# An antibody Fv against a HicB family antitoxin

A helical tryptophan, flanked by acidic and small nonpolar residues, marked the binding site on the target, a type II toxin-antitoxin system HicB family antitoxin from a Thermoleophilaceae bacterium. All structures and binding changes described here were computed by modelling the interface, not measured.

Target sequence: MTYTAVITAGDDGWFCAQVPEVPGAISQGRTLGEARVNVEEALRLALEWRIAEGETPPEPVGVTVSQVTVTSS

Starting Fv: VH: EVQLVESGGGLVQPGGSLRLSCAASGFTFSGSYMHWVRQAPGKGLEWVASIRVSKGRTYYADSVKGRFTISADTSKNTAYLQMNSLRAEDTAVYYCARDVKDDDESPVLGFGYWGQGTLVTVSS VL: DIQMTQSPSSLSASVGDRVTITCRASQDISTFLAWYQQKPGKAPKLLIYSAFLLQSGVPSRFSGSRSGTDFTLTISSLQPEDFATYYCQQTVLFRGSETFGQGTKVEIK

Predicted complex (target, then binder):
């Protein structure tokens, strides 16, 4: 199964990665690549939680990215 | 406002039983993880038990497995800790807590809200 | 079984100091770690969850970080109200029963 990771840069040079489709799958890294690897670890553990509770893991439903413009005077 | 109020603590002899209650308000109780944590006098925190309220899935510390039972009653918004075969080392303040998220589709991430605690003393 | 090793057990510091407290997990727990503050006679208060996310109402001088199985709580400029005992906790409850570190008491110098 393939999930979507969203990675954003923080103020201190850290990257925060999360998987919107799986709550609790969140991590950080000093680089984009590190953040991606770390969030894969968090994702596996978060899915393991659902399996431990006797549930089917959440299915990936996709993530849509849109831009929204705010006008200021 | 999230509120958690423990009750049912007291003095009990070794081998005895007590039932603690945690009355909850200010959140969707049936969509939450609820927890019990204890602290012996002058000691650190010790996790005791957790329940996913919606599903009844329970987790226990090894030190209490087979002796303690966590449960929840959604009609009363109350979690319980049934403590049997009590020992002197079970003497502690018992806190109930709710996970930081009231969306139980998230894993347990941290105990975000706590009650005031109720004292259990196991002594002859 | 996951063991949590917290250090130091106590420290003395002055108002304005930068304070760091560390916690090590014996197994990989990813970001499933929380930090708590506790004052005498009070219930613990959640500071950080998911290793680095600040709980609502907690001042921004508190931060959390992770390197592998090593976790750090940092107070960037210690305030008078920060003298307390701090605990880490792994939250992977289905893998073990020992969740809290033993605590770190932060005292006024």
């Amino acid at each position: 199964m393939t999930y979507t990771a969203v990675i954003t840069a923080g103020d201190d040079g850290w990257f925060c990665a999360q998987v919107p489709e799986v709550p609790g799958a969140i991590s950080q890294g000093r680089t984009l690549g590190e953040a991606r690897v770390n969030v894969e670890e968090a994702l596996r553990l978060a899915l393991e939680w659902r399996i431990a509770e006797g549930e089917t893991p959440p299915e990936p439903v996709g993530v849509t990215v849109s831009q929204v413009t705010v006008t200021s005077s | 406002e999230v509120q958690l109020v423990e009750s049912g603590g007291g003095l009990v002899q070794p081998g005895g039983s007590l039932r603690l209650s945690c009355a909850a308000s200010g959140f969707t109780f049936s969509g939450s993880y609820m927890h019990w944590v204890r602290q012996a006098p002058g000691k650190g925190l010790e996790w005791v038990a957790s329940i996913r309220v919606s599903k009844g899935r329970t987790y226990y510390a090894d030190s209490v497995k087979g002796r303690f039972t966590i449960s929840a009653d959604t009609s009363k918004n109350t979690a319980y800790l049934q403590m049997n075969s009590l020992r002197a080392e079970d003497t502690a303040v018992y806190y109930c807590a709710r996970d930081v998220k009231d969306d139980d589709e998230s894993p347990v991430l941290g105990f975000g809200y706590w009650g005031q605690g109720t004292l259990v003393t196991v002594s002859s | 079984d996951i063991q949590m090793t917290q250090s130091p057990s106590s420290l003395s510091a002055s108002v304005g100091d930068r304070v760091t407290i560390t916690c090590r997990a014996s197994q990989d727990i990813s970001t499933f770690l929380a930090w708590y503050q506790q004052k005498p006679g009070k219930a613990p208060k959640l500071l950080i969850y998911s290793a680095f996310l600040l709980q609502s109402g907690v001042p921004s001088r508190f931060s959390g970080s992770r390197s592998g199985t090593d976790f750090t709580l940092t107070i960037s400029s210690l305030q008078p109200e920060d003298f307390a005992t701090y605990y880490c906790q792994q939250t992977v409850l289905f893998r073990g029963s020992e969740t809290f570190g033993q605590g770190t008491k932060v005292e006024i110098k």

The prefixes H: and L: denote the binder's heavy and light chains, each numbered sequentially; unprefixed residues belong to the target. Initially, both chains surrounded that tryptophan, Trp49. The heavy chain also engaged Arg50, Glu53 and Glu55, while the light chain covered the helix from Glu41 to Ala52 and the strand from Ile26 to Gln28. Each mutant was made from, and compared with, the running best.

## H:Y59F/L:S30G

H:Y59F/L:S30G probably impaired binding, according to the prediction. In CDR-H2, H:Phe59 lacked the hydroxyl that had hydrogen-bonded to Glu53. In CDR-L1, L:Ser30 had rested against Glu41 and hydrogen-bonded to the Ala42 backbone, whereas glycine only grazed the helix. Either lost hydroxyl could have mattered, and the starting design was retained.

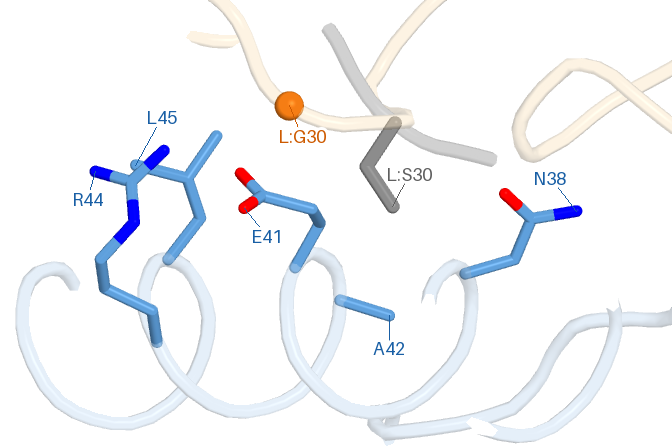
L:S30G near Glu41, Ala42 and Leu45, with the old side chain gray, the new one orange and target residues blue. Only one of the repeated predictions is pictured each time, with dashes for its possible hydrogen bonds; some don't hold up in repeat predictions, and the text doesn't count them.

## L:S50I/L:L53I/L:R95G

Introducing L:S50I/L:L53I/L:R95G sharply lowered predicted affinity. Previously, CDR-L2 had met Ile26 through L:Leu53 and, marginally, L:Ser50, while L:Arg95 in CDR-L3 had formed a salt bridge with Glu48. The mutant could not be placed reliably on the target. Glycine cannot form that bridge, and two β-branched side chains may have fitted the strand poorly, but the cause remained unresolved.

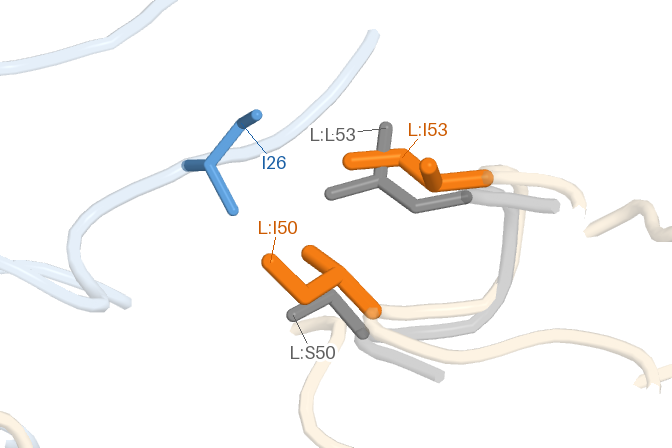
L:S50I and L:L53I beside Ile26, with the mutant superimposed on the earlier pose.

## H:K55R/H:E105N/L:F94W

H:K55R/H:E105N/L:F94W yielded a binder predicted to grip the target more firmly. H:Arg55 in CDR-H2 formed a salt bridge with Glu55, which lysine had scarcely reached. H:Asn105 in CDR-H3 kept the backbone hydrogen bond to Arg50 and added another bond to it. L:Trp94 in CDR-L3 preserved the phenylalanine's contacts with Glu48, Trp49 and Ala52, reached Leu45 and hydrogen-bonded to Glu48, as an indole NH permits.

Although H:Tyr33 lost its bond to Glu53, the mutant became the running best, with no single mutation isolated as the cause.

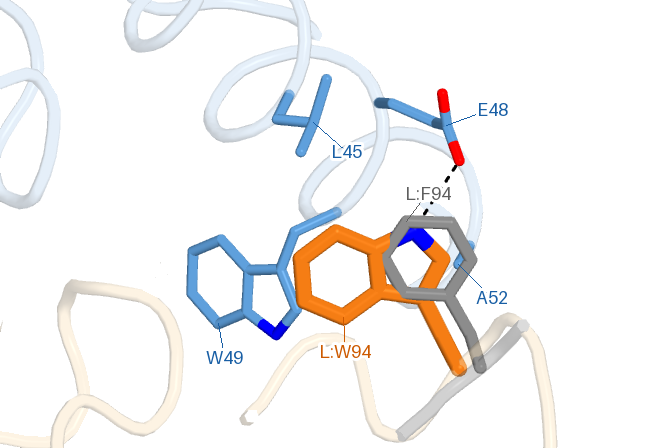
L:F94W among Leu45, Glu48, Trp49 and Ala52.

## H:R57S/L:V92L

For H:R57S/L:V92L, the computed outcome was a probable improvement. H:Ser57 in CDR-H2 hydrogen-bonded to Glu53, against which arginine had merely lain. In CDR-L3, the longer L:Leu92 settled against Leu45, which valine had by then only brushed. Either a well-placed hydroxyl or fuller hydrophobic contact could have offset the loss of the extra H:Asn105 bond to Arg50. Both mutations were carried forward.

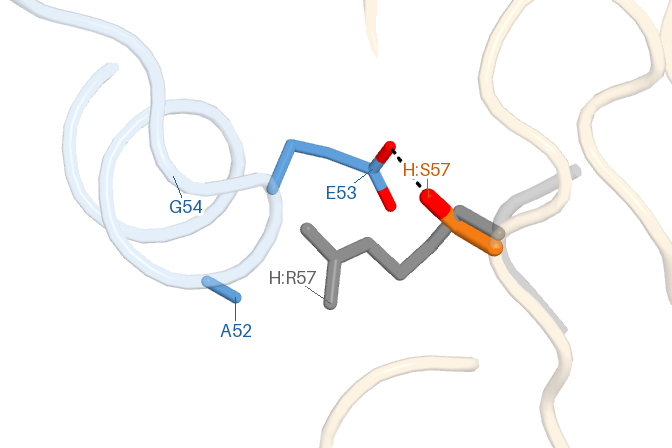
H:R57S beside Ala52, Glu53 and Gly54.

## H:R52A/H:S106K/L:L53V

Introducing H:R52A/H:S106K/L:L53V greatly reduced the modelled affinity. H:Arg52 in CDR-H2 had lain against Trp49 and formed salt bridges with Glu53 and Glu55; alanine made no stable contact. H:Lys106 in CDR-H3 added Gly24 to the serine's Pro23 contact, while the shorter L:Val53 left Ile26. H:Tyr33 also lost its hold on Trp49. Removing the arginine from its acidic partners was a plausible, though unisolated, cause.

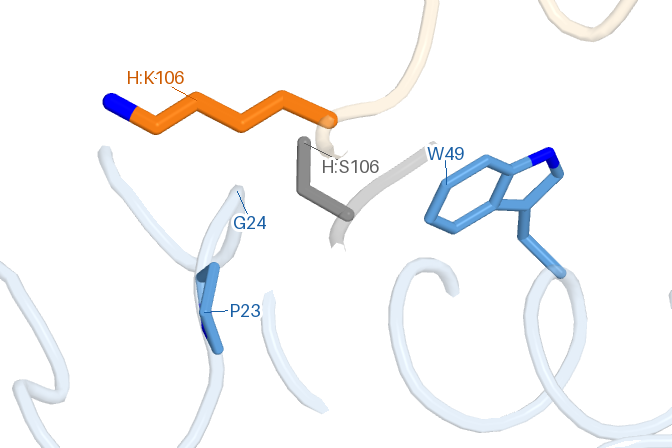
H:S106K near Pro23, Gly24 and Trp49.

## H:N105Q/H:S106I/H:P107L

H:N105Q/H:S106I/H:P107L gave a binder expected to hold the target far less firmly. In CDR-H3, H:Gln105 lay against Gly24 and lacked the backbone bond to Arg50. H:Ile106 moved from Pro23 to Trp49 and Arg50, and H:Leu107 retained the proline's contacts with Ala46 and Trp49. Across the interface, L:Thr31 lost its bond to the Ile26 backbone. The bulkier, proline-free loop may have shifted the whole Fv.

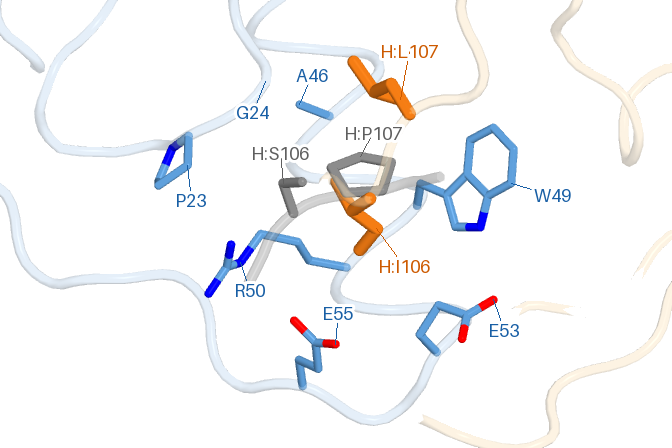
H:S106I and H:P107L near Pro23, Gly24, Ala46, Trp49 and Arg50.

## H:N105G/L:T31S/L:W94F

With H:N105G/L:T31S/L:W94F, a large impairment was predicted. H:Gly105 kept the backbone bond to Arg50 but left Pro23. L:Ser31 in CDR-L1 still bonded to the Ile26 backbone but, lacking threonine's methyl group, lost Ser27. L:Phe94 gave up the Glu48 hydrogen bond and the Ala52 contact, and L:Leu92 separated from Leu45. Each side chain had shrunk, so the losses may have accumulated.

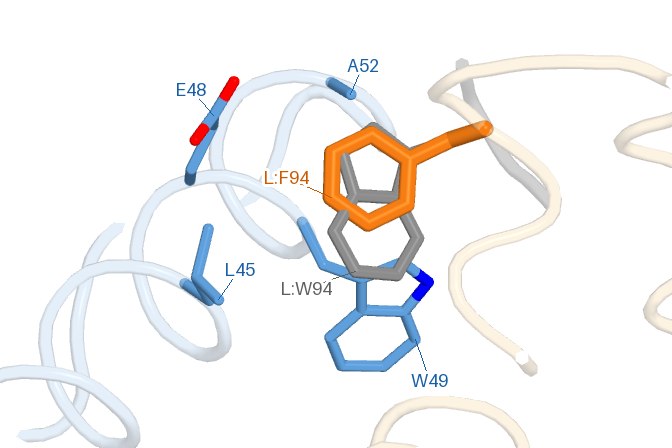
L:W94F among Leu45, Glu48, Trp49 and Ala52.

## H:N105Y

Introducing H:N105Y lowered predicted affinity. The backbone bond to Arg50 survived, but the aromatic ring did not reproduce the asparagine's contact with Pro23. This single mutation suggested that the side chain mattered in addition to the backbone, with a compact amide fitting better than a large ring.

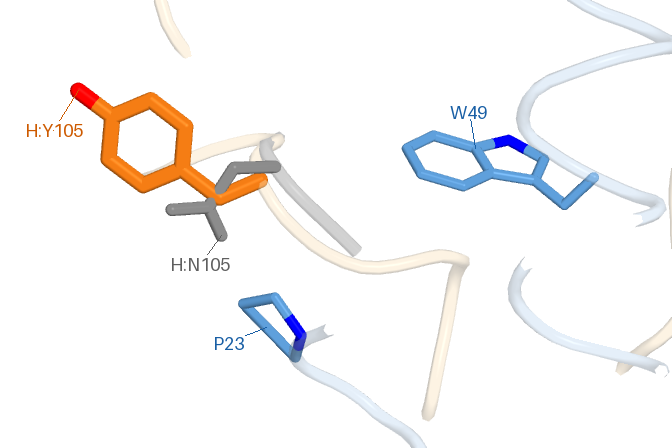
H:N105Y near Pro23 and Trp49.

## L:F32T

L:F32T produced a binder with a weaker predicted grip than the running best. L:Phe32 in CDR-L1 had covered Ala42, Leu45 and Ala46, whereas threonine only skimmed Leu45. L:Ser30 exchanged its bond to the Ala42 backbone for one to Glu41. The two alanines probably left a shallow nonpolar surface that a ring could fill and a short polar side chain could not.

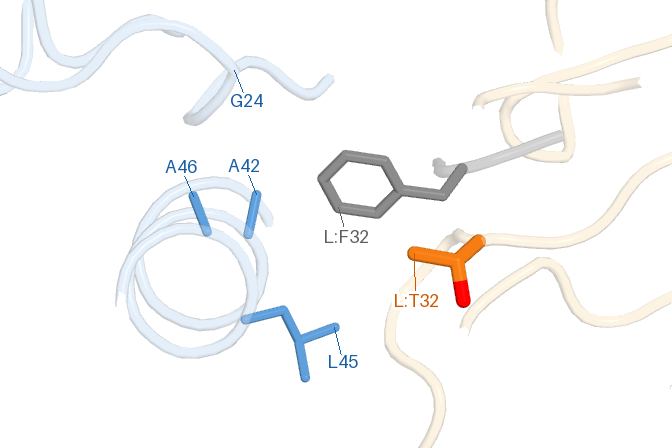
L:F32T facing Gly24, Ala42, Leu45 and Ala46.

## H:V108P

H:V108P was a probable improvement in modelled binding. H:Val108 in CDR-H3 no longer had a stable target contact, and proline only grazed Trp49, so direct contact explained little. Elsewhere, H:Asn105 regained its extra bond to Arg50, and L:Trp94 met Leu45 and hydrogen-bonded to its backbone, although CDR-H3 lost contacts with Pro23 and Ala46. Proline may have restrained the loop in a favorable shape. The mutant became the running best.

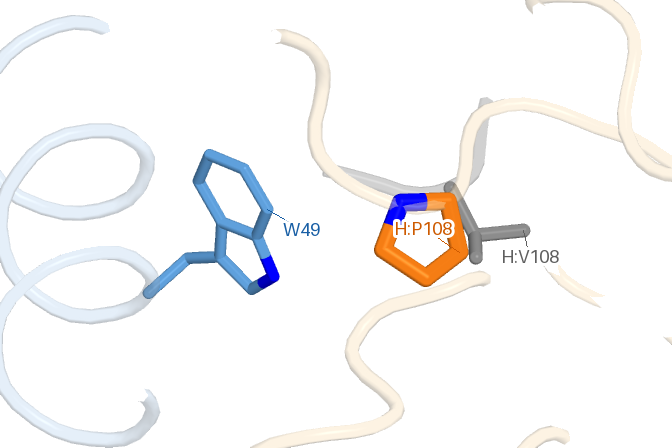
H:V108P beside Trp49.

## H:S106G/L:F32S

Introducing H:S106G/L:F32S caused a large drop in computed affinity. H:Gly106, like the serine, made only marginal contacts. L:Ser32 lost the ring's coverage of Gly24, Leu45 and Ala46, keeping just a faint touch on Leu45, and H:Tyr33 no longer lay against Trp49. The result agreed with L:F32T, though added loop flexibility from glycine could also have contributed.

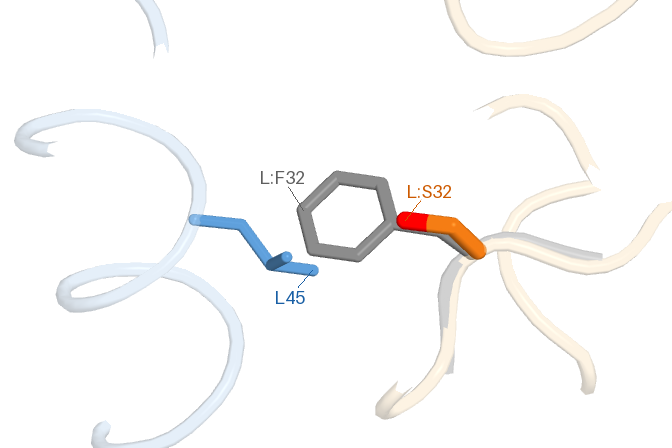
L:F32S near Leu45, with the previous binder superimposed on the new pose.

## L:L92I

L:L92I yielded a binder predicted to grip about as firmly as the running best. Isoleucine rested against Leu45 as leucine had, suggesting that this contact tolerated either branching pattern at the same size. Leucine was retained.

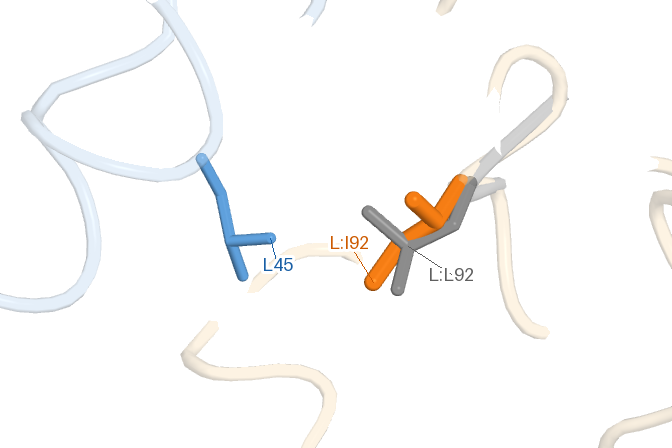
L:L92I beside Leu45.

## H:P107V

For H:P107V, the prediction was a probable impairment. Valine kept the proline's contact with Trp49 and added Gly24, while L:Phe32 shifted from Ala46 to Ala42. These contacts did not clearly explain the decline. Proline's backbone constraint may have been the important feature, which would also fit the earlier mutant containing H:P107L.

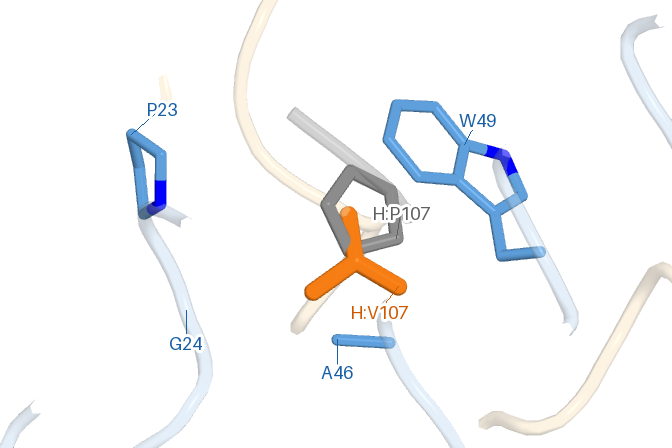
H:P107V near Pro23, Gly24, Ala46 and Trp49.

## L:F52V/L:L53R

Introducing L:F52V/L:L53R reduced the expected affinity. In CDR-L2, L:Phe52 had spanned Cys16, Ile26, Ser27 and Gln28, but valine reached only Gln28. L:Arg53 traded the leucine's Ile26 contact for a hydrogen bond to Gln28, and L:Leu92 lost Leu45. The new polar bond apparently did not compensate for uncovering the nonpolar strand surface.

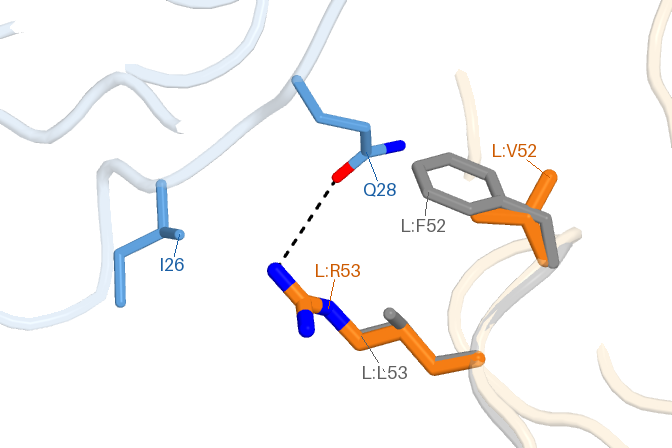
L:F52V and L:L53R near Ile26 and Gln28, with the previous binder superimposed on the new pose.

## H:N105R/L:D28Y/L:L92Y

H:N105R/L:D28Y/L:L92Y gave a binder with a far weaker predicted hold. No dependable pose emerged, so any explanation was tentative. Arginine would have brought a positive charge near Arg50, to which H:Asn105 had bonded, and L:Tyr92 may have been too large beside Leu45. Any relief from removing the CDR-L1 residue L:Asp28 from the like-charged Glu41 was not evident.

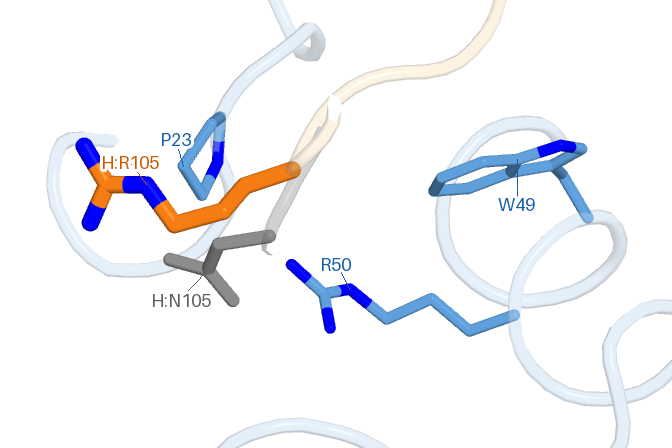
H:N105R near Pro23, Trp49 and Arg50.

## Final design and target preferences

The best design overall carried H:K55R/H:R57S/H:E105N/H:V108P/L:V92L/L:F94W. It was predicted to bind far better than the starting Fv, through a confidently modelled interface.

Final Fv: VH: EVQLVESGGGLVQPGGSLRLSCAASGFTFSGSYMHWVRQAPGKGLEWVASIRVSRGSTYYADSVKGRFTISADTSKNTAYLQMNSLRAEDTAVYYCARDVKDDDNSPPLGFGYWGQGTLVTVSS VL: DIQMTQSPSSLSASVGDRVTITCRASQDISTFLAWYQQKPGKAPKLLIYSAFLLQSGVPSRFSGSRSGTDFTLTISSLQPEDFATYYCQQTLLWRGSETFGQGTKVEIK

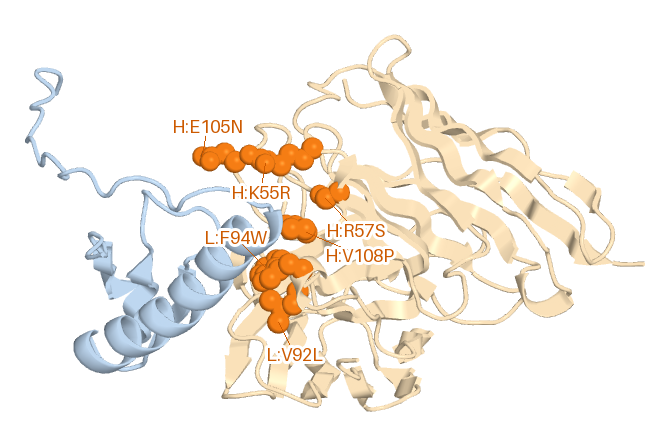
The final complex, with the target pale blue, the binder pale orange and side chains differing from the start shown as orange spheres.

The predictions favored enclosing Trp49 with H:Tyr33, H:Arg52, H:Pro107 and L:Trp94, and covering the adjacent Leu45 and Ala46 surface with a ring at L:32, supported by leucine or isoleucine at L:92. Single mutations supported phenylalanine at L:32, asparagine at H:105 beside Arg50, and prolines at H:107 and H:108.

Evidence elsewhere came from combined mutations or persistent contacts. The favored designs met Glu53 and Glu55 with arginines at H:52 and H:55 and hydroxyls at H:57 and H:59, while L:Arg95 paired with Glu48 and the framework residue L:Arg66 with Glu41. L:Ser30 and L:Thr31 bonded to the target backbone, and L:Phe52 and L:Leu53 covered the strand around Ile26.

The predictions disfavored small polar residues at L:32, bulky ones at H:105 and replacement of H:Pro107, as well as combinations that removed salt bridges or hydrogen-bonding hydroxyls or uncovered the strand.